# Designing an antibody against ribosomal protein uS8m

The target is uS8m, a protein of the small mitochondrial ribosomal subunit, from the fungus Pseudogymnoascus. The site combines helices and short strands with a loop carrying both positive and negative charges. All structures and binding effects described here are computed, not measured.

Target sequence: MSLVNLANVCSHLQNASRARLGLTSVPASNMILSLSLSLQQSGFLRSVTRGGGQPPPVDALSTYVPEPVTQENVASRRLWLGLKYWNNAPVLSQMAMVSKPTKRIYVDATVIAKLVRGRDAGTVRGLRKPGECIFVSTDRGILEARECVERKIGGMLLCRVL

Starting antibody Fv: VH: QVQLVQSGAEVKKPGSSVKVSCKASGGADGFLVVSWVRQAPGQGLEWMGGINSDSGRANYAQKFQGRVTITADESSAYMELSSLRSEDTAVYYCATSNALTIGLGFAYWGQGTLVTVSS VL: DIQMTQSPSTLSASVGDRVTITCRASQNISSYLAWYQQKPGKAPNLLIYKASNLYTGVPSRFSGSGSGTEFTLTISSLQPDDLATYYCQQTFTGWTFGQGTKVEVK

Predicted complex (target, then binder):
């Protein structure tokens, strides 16, 4: 999986949130789906739904109960992501890559613990604001930094989300 | 739907090596993590190691560290076990998850590859 | 490393019985536990992930519960198709399987 595709997703979601969209789509892949589910679990997304090139029907949205991606729907081409707003401001306001295709940043859980506490580690700045997250690509999938610390799992730093 | 197809059964002598392949098919967007699990006859399941296909980094169970090498290319993963002994006789499975189960369990399994080590 | 211990090792039950299998972790693994079913000559099938989530296509008579160090798999009414060996697996810091529980017909 190319980090270029993930960088495009970061830019797209940040732009969609700033444009106040309720629903937007990104390409479906296992990595992007895993990141999207992690974003939803961390409270940044309202919903994650597989679909085609067109958005889910409006009447289905009102009755839709979000369900995880399943084996039956893995062939879908797009992920439709529900964006969240609170007090007329986007919940997902910033989303930026930490690793780049030309410089991948791998850390162990000890380094991640420093970042979670707000300490810098090399060129990576620690978490600064309440609700700010770093997502990490691990051998267990994409995990939020605090989960990495709890489970003592390191990996490649993917993106920061606020 | 992901399908994992493994290479065929092998008979090996003690001290040699074996390399088992695992090919994904059925329209998967690639594997994020592919694991290898073995099962000796009449015994339980034993995780050997895995590889993250995005990073190319492999991770191994301590028991197999130094004897196992796990690699991957765009569509396949490979497990090589060296210095074979009779107790390495087992069925070797590749396994992976989907996005729902990643980090939580193995939703997809290959058919298994019997490796017999006998003198 | 985290050790996973299942009990019983073998269980005899009749069709229709409620079957309970337990799995104990050597340390707190939160809810990071999976259950698998394996029939002879076949690869394992995922039944349950993260302690209590039923995987797609698995019959509703299967359920999982527990957190921390003790976990259970329950089959509410045993069917002939459920005669198999069952494995728990910690997914917290590694991929350690329990030793298995064979369910046999009485």
């Amino acid at each position: 999986m190319s980090l270029v595709n993930l960088a495009n997703v970061c830019s797209h979601l940040q732009n969609a949130s700033r444009a106040r969209l309720g629903l937007t789509s990104v390409p479906a892949s296992n990595m992007i789906l895993s990141l999207s589910l992690s974003l939803q679990q961390s409270g940044f997304l309202r919903s994650v739904t597989r679909g085609g090139g067109q958005p889910p029907p409006v009447d289905a949205l009102s009755t839709y109960v979000p369900e995880p991606v399943t084996q039956e729907n893995v062939a879908s081409r797009r992920l439709w992501l529900g964006l969240k707003y609170w007090n007329n401001a986007p919940v997902l306001s910033q989303m930026a890559m930490v690793s780049k295709p030309t410089k991948r940043i791998y850390v162990d859980a000890t380094v991640i613990a420093k970042l979670v506490r707000g300490r810098d580690a090399g060129t990576v700045r620690g978490l600064r604001k309440p609700g700010e997250c770093i997502f990490v690509s691990t051998d267990r999938g994409i995990l939020e930094a605090r989960e990495c610390v709890e489970r003592k799992i390191g990996g490649m730093l993917l993106c920061r989300v606020l | 739907q992901v399908q994992l197809v493994q290479s065929g059964a092998e008979v090996k002598k003690p001290g040699s090596s074996v390399k088992v392949s695992c090919k994904a098919s059925g329209g998967a967007d690639g594997f994020l993590v592919v694991s290898w699990v073995r099962q000796a006859p009449g015994q339980g399941l034993e995780w050997m190691g895995g590889i993250n296909s995005d990073s190319g980094r492999a991770n191994y169970a301590q028991k197999f560290q130094g004897r196992v090498t796990i690699t991957a290319d765009e569509s396949s993963a490979y497990m090589e076990l060296s210095s074979l002994r009779s107790e390495d006789t087992a069925v070797y499975y590749c396994a992976t998850s989907n996005a729902l189960t990643i980090g939580l369990g193995f939703a997809y399994w290959g058919q298994g590859t019997l490796v017999t080590v006998s003198s | 490393d985290i050790q996973m211990t299942q009990s019983p090792s073998t269980l005899s039950a009749s069709v229709g019985d409620r079957v309970t299998i337990t799995c104990r972790a050597s340390q707190n693994i939160s809810s990071y536990l999976a259950w698998y079913q394996q029939k002879p000559g076949k690869a394992p099938n995922l039944l349950i992930y993260k302690a209590s989530n039923l995987y797609t296509g698995v019959p509703s008579r299967f359920s999982g519960s527990g957190s921390g160090t003790e976990f259970t798999l329950t089959i509410s009414s045993l069917q002939p198709d459920d005669l198999a060996t069952y494995y728990c697996q910690q997914t917290f810091t590694g991929w350690t399987f329990g030793q298995g529980t064979k369910v046999e017909v009485k």

Numbering is sequential along each chain. Antibody residues are marked heavy or light; all others belong to the target. Each candidate is built from and compared with the template, the best design so far, and its mutations carry forward only if it takes that role.

## The heavy loops and light CDR1

What does heavy G103L + light Y32L do? Predicted affinity falls sharply, and no reliable bound structure emerges. In the template, the heavy Gly103 backbone hydrogen-bonds to Arg140 and Arg151, while light Tyr32 bonds to Glu147 and rests against Arg151. Leucine may crowd the first position and lacks the second's hydroxyl; either could be responsible.

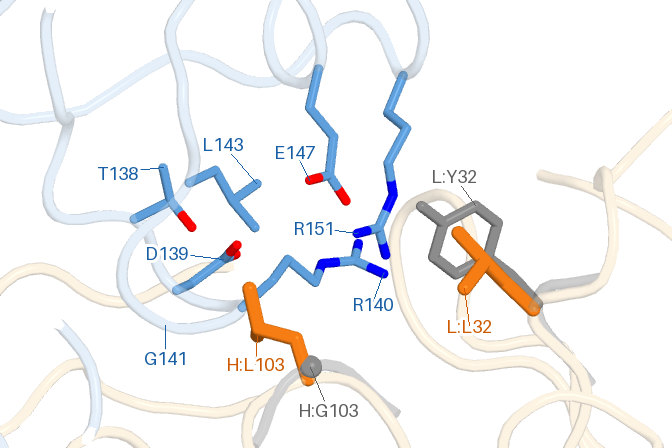
Heavy G103L + light Y32L on the template's pose near Arg140, Glu147 and Arg151, with old side chains gray, new ones orange and target residues blue. Dashes in these pictures mark polar contacts in a single prediction; the description keeps to bonds found in a majority of the models.

How does heavy L32Y + heavy A99G fare? It is predicted to strengthen binding and becomes the template. Heavy Leu32 only grazed Met31, whereas tyrosine lies against Asn30, Met31, Gly141 and Ile142 and hydrogen-bonds to Ser137. Heavy Gly99 loosens alanine's contact with Leu33, the pose shifts, and heavy Asn52 gains a bond to Ser137. The ring plausibly fills spare space, though the mutations' contributions cannot be separated.

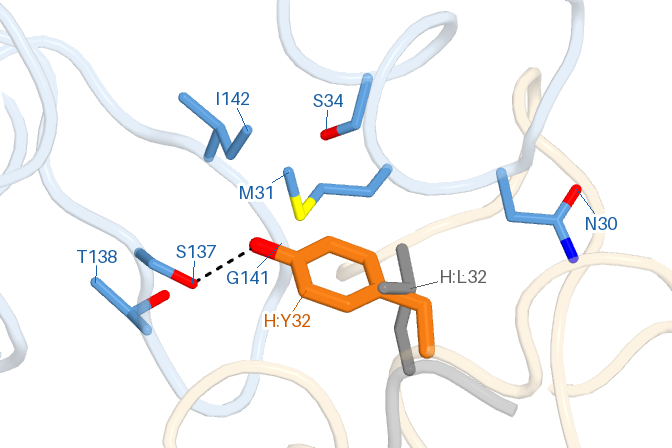
Heavy L32Y beside Asn30, Met31, Ser137 and Ile142.

What about heavy I102W + light Y32D? The pair is predicted to be strongly deleterious, leaving the binding mode unresolved. Heavy Ile102 sat against Ser34, where tryptophan may be too bulky. Aspartate at light 32 removes the ring beside Arg151 and could repel Glu147.

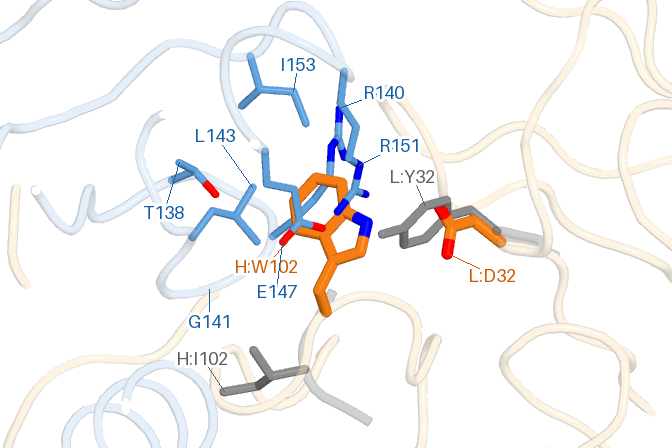
Heavy I102W + light Y32D on the template's pose near Arg140, Glu147 and Arg151.

## Heavy CDR2 and the interface rim

What happens with heavy D54L? Predicted affinity rises, and this candidate takes over as template. Aspartate hydrogen-bonded to Ser2 and touched Met31. Leucine trades that bond for contact with Ser2, Leu3, Met31 and Met156, and its backbone bonds to Arg104. This largely greasy patch probably prefers hydrocarbon to a charge that must shed water.

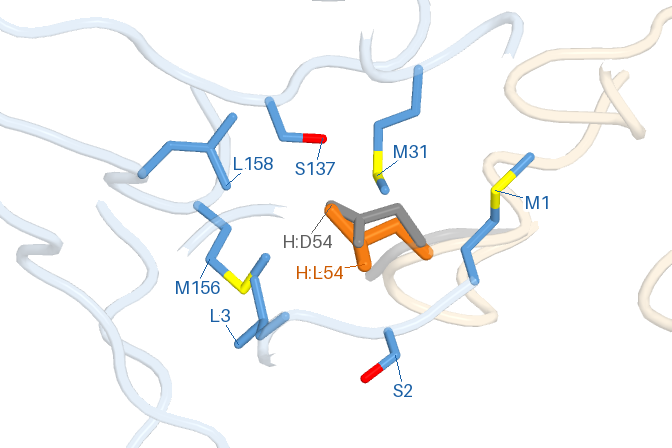
Heavy D54L among Ser2, Leu3, Met31 and Met156.

Does heavy N98Q + light Y55L make a difference? It is predicted to be neutral. Heavy Gln98 hydrogen-bonds to Asn30, which asparagine only brushed, but light Tyr32 loses its bond to Glu147, perhaps offsetting the gain. Light 55 has no lasting target contact as either residue.

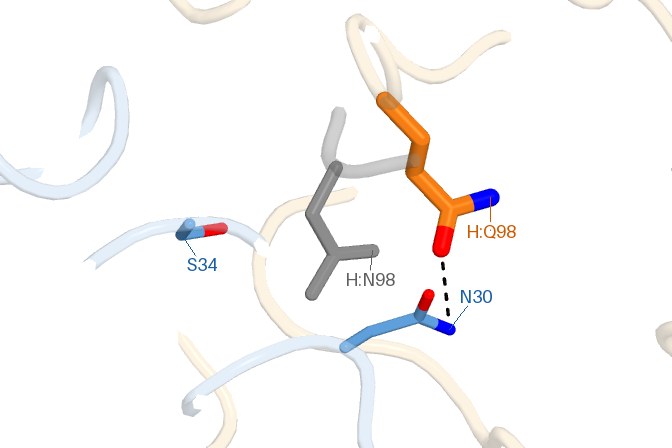
Heavy N98Q near Asn30 and Ser34.

How does light K50H turn out? It is expected to reduce affinity greatly, and the modelled docking becomes uncertain. Light Lys50 has no consistent contact with the target, so the contacts do not explain this.

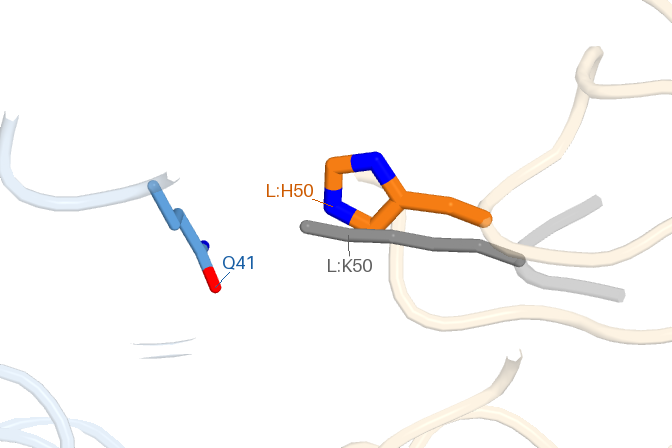
Light K50H with Gln41.

What comes of heavy Y108T? Predicted affinity is essentially unchanged. Neither residue at this end of heavy CDR3 steadily engages the target.

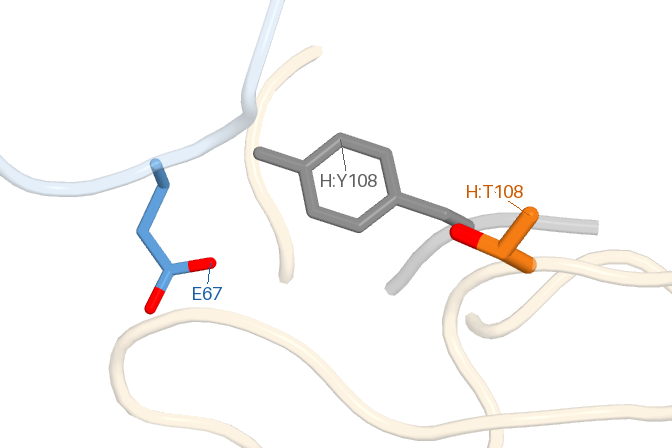
Heavy Y108T with Glu67.

And heavy L54M + heavy N98H? Together they are predicted to be neutral. Heavy Met54 keeps Met31 and Met156 and adds Leu158, while giving up Ser2, Leu3 and the Arg104 bond. Heavy His98 merely skims Asn30 and Ser34. The patch seems to accept either hydrophobic side chain.

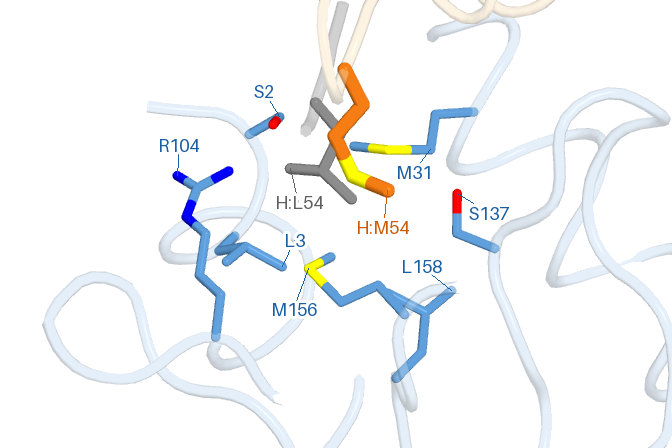
Heavy L54M near Met31, Met156 and Leu158.

## Across heavy CDR1, CDR2 and CDR3

What follows from heavy A28F? It is predicted to weaken binding severely. Alanine nestled against Val74, but phenylalanine finds no stable partner and the pose moves. Heavy Leu100 gains contact with Ser34, yet heavy Gly30 loses its bond to Asn30, and heavy Tyr32 loses Ser34 and its bond to Ser137. The ring may not fit the original arrangement.

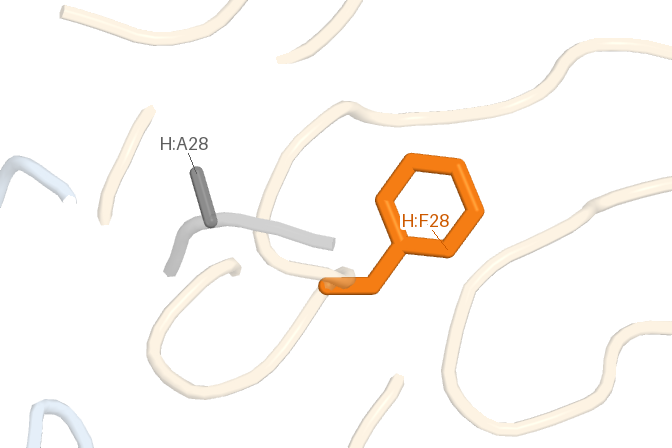
Heavy A28F, with the old binder overlaid on the new pose and no target residue close enough to draw.

How does heavy S55M compare? It is expected to enhance affinity and becomes the template. Serine touched only Tyr106; methionine also reaches Ser137, Thr138 and Met156, probably burying more surface with its long, flexible chain. Heavy Arg57 leaves Tyr106 for a salt bridge with Asp139, which loses its hydrogen bond to heavy Asn59. Light Tyr32 also settles against Glu147.

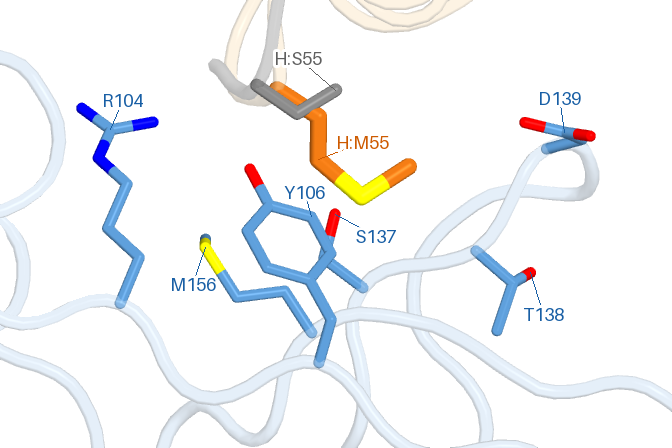
Heavy S55M beside Tyr106, Ser137, Thr138 and Met156.

What is the effect of heavy G103D? Predicted affinity falls steeply. Glycine's backbone bonds to Arg140 and Arg151 disappear, and the new carboxylate sits near the like-charged Glu147. Hydrogen bonds form elsewhere, but the salt bridge from heavy Arg57 breaks. Together with the earlier leucine candidate, this suggests little room for a side chain, with repulsion an added cost here.

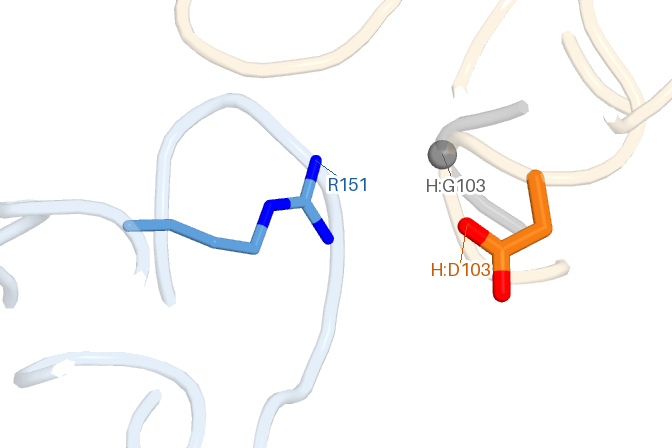
Heavy G103D near Arg151, with the old binder overlaid on the new pose.

Where does heavy N98L land? It is predicted to be neutral. Leucine leans on Asn30, where asparagine now has no persistent contact. As with glutamine and histidine, touching this edge appears to add little.

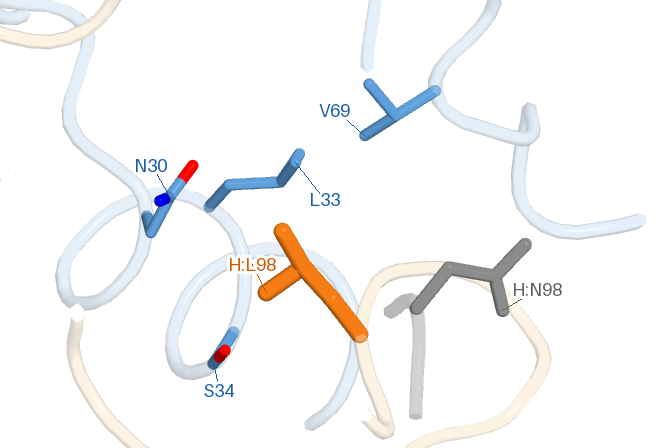
Heavy N98L near Asn30, Leu33 and Ser34.

## Around the target's charged loop

What does heavy N52H + light T93D bring? The combination is predicted to be highly deleterious and yields no dependable complex. Heavy Asn52 bonded to Ser137 and the Thr138 backbone, a geometry histidine may not match. Light Thr93 bonded to Arg140 through its backbone, so a complementary charge need not help there.

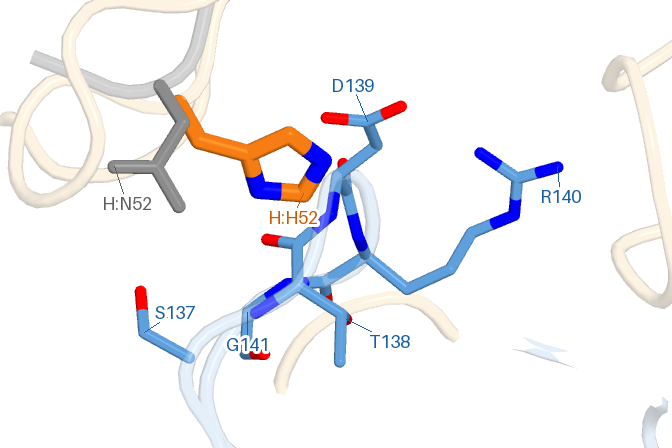
Heavy N52H on the template's pose near Ser137, Thr138 and Asp139.

How about heavy N52K + light G94K? Predicted affinity drops heavily, with no trustworthy placement of the antibody. Lysine is probably too long for heavy Asn52's bonds, and at light 94, where glycine just grazed Arg140, it could meet repulsion.

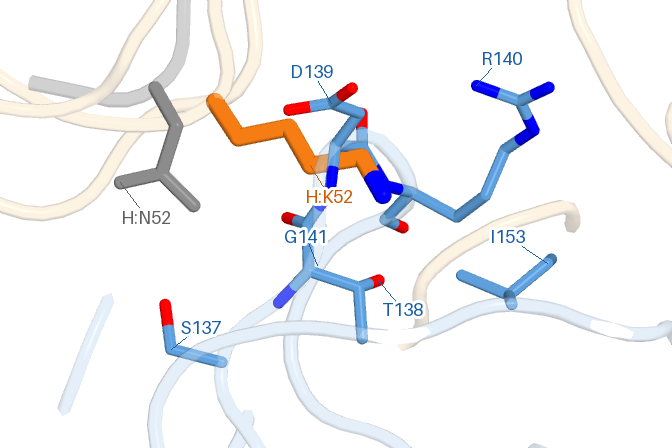
Heavy N52K on the template's pose near Ser137, Thr138 and Arg140.

Does heavy I102P change anything? Predicted affinity holds level. Proline keeps isoleucine's contact with Ser34 and adds Gly141, while heavy Gln1 picks up a backbone bond to Val69. A compact nonpolar residue seems sufficient here.

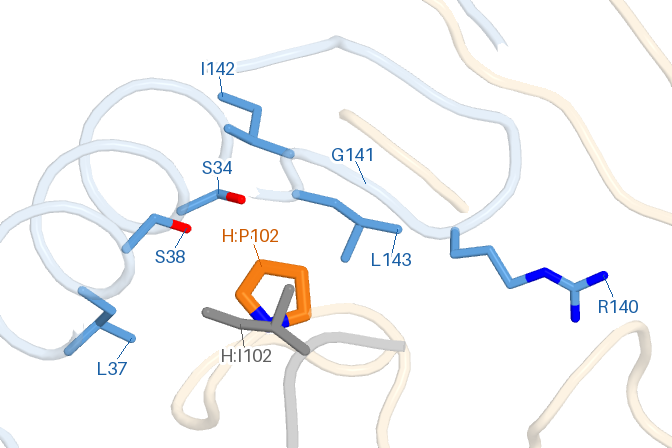
Heavy I102P beside Ser34 and Gly141.

What results from heavy Y32F + heavy N52R? It is expected to reduce affinity drastically, and the bound arrangement is unclear. Both original residues hydrogen-bonded to Ser137. Phenylalanine lacks the necessary hydroxyl and arginine is much larger than asparagine, so either may contribute.

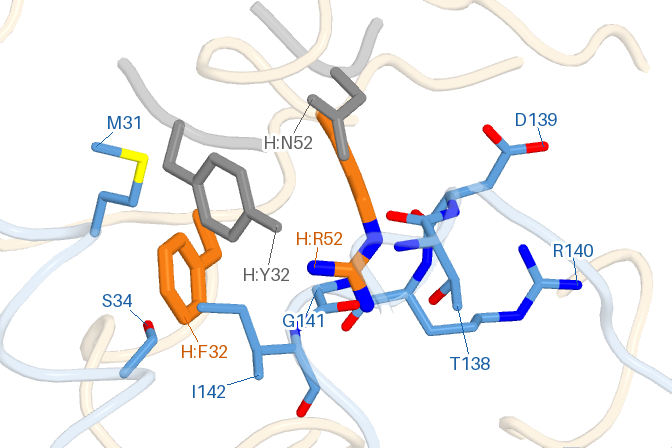
Heavy Y32F + heavy N52R on the template's pose near Met31, Thr138 and Ile142.

And what of heavy N52S + light F92D? These are predicted to weaken binding greatly, giving no credible docked model. Serine may fall short of heavy Asn52's partners. Light Phe92 covered Glu150 and Arg151 and bonded to the latter through its backbone; aspartate removes the ring and could repel Glu150.

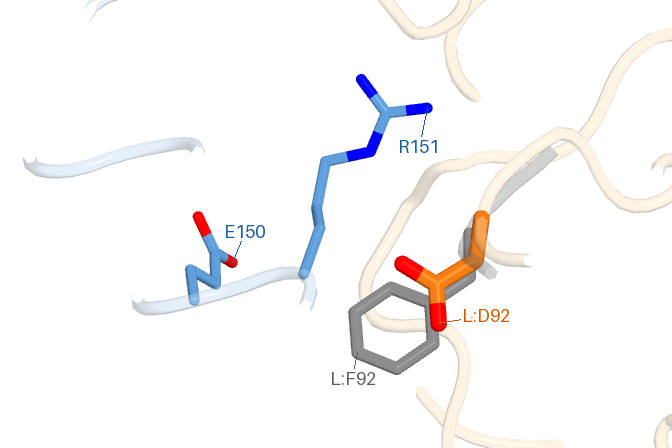
Light F92D on the template's pose beside Glu150 and Arg151.

## What this target wants

The best design carries heavy L32Y + A99G + D54L + S55M. Its interface is modelled with confidence, and its predicted binding is much stronger than the starting antibody's.

Final sequence: VH: QVQLVQSGAEVKKPGSSVKVSCKASGGADGFYVVSWVRQAPGQGLEWMGGINSLMGRANYAQKFQGRVTITADESSAYMELSSLRSEDTAVYYCATSNGLTIGLGFAYWGQGTLVTVSS VL: DIQMTQSPSTLSASVGDRVTITCRASQNISSYLAWYQQKPGKAPNLLIYKASNLYTGVPSRFSGSGSGTEFTLTISSLQPDDLATYYCQQTFTGWTFGQGTKVEVK

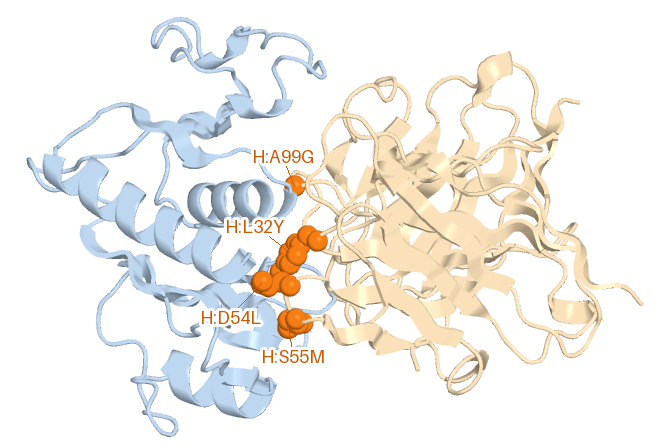
The final complex, with the target pale blue, the binder pale orange and side chains that differ from the start as orange spheres.

The predictions favor hydrophobic side chains at heavy 54 and 55, covering the surface around Met31, Tyr106 and Met156. They also favor tyrosine at heavy 32, introduced alongside heavy Gly99, where it offers both a ring for packing and a hydroxyl for Ser137.

At the charged loop, they favor keeping heavy Gly103 for backbone bonds and heavy Arg57 opposite Asp139. Heavy Asn52 also looks worth preserving, as do light Tyr32 and Phe92 against Glu147, Glu150 and Arg151, although these were only ever mutated in pairs. Light Thr91, Thr93 and Trp95 complete the modelled hold on Arg151 and Arg140.

Heavy 98 and 108 appear tolerant, and heavy 102 accepts proline. The predictions argue against bulk at heavy 28, histidine at light 50, and acidic residues near Glu147 and Glu150, however inviting the neighboring arginines look.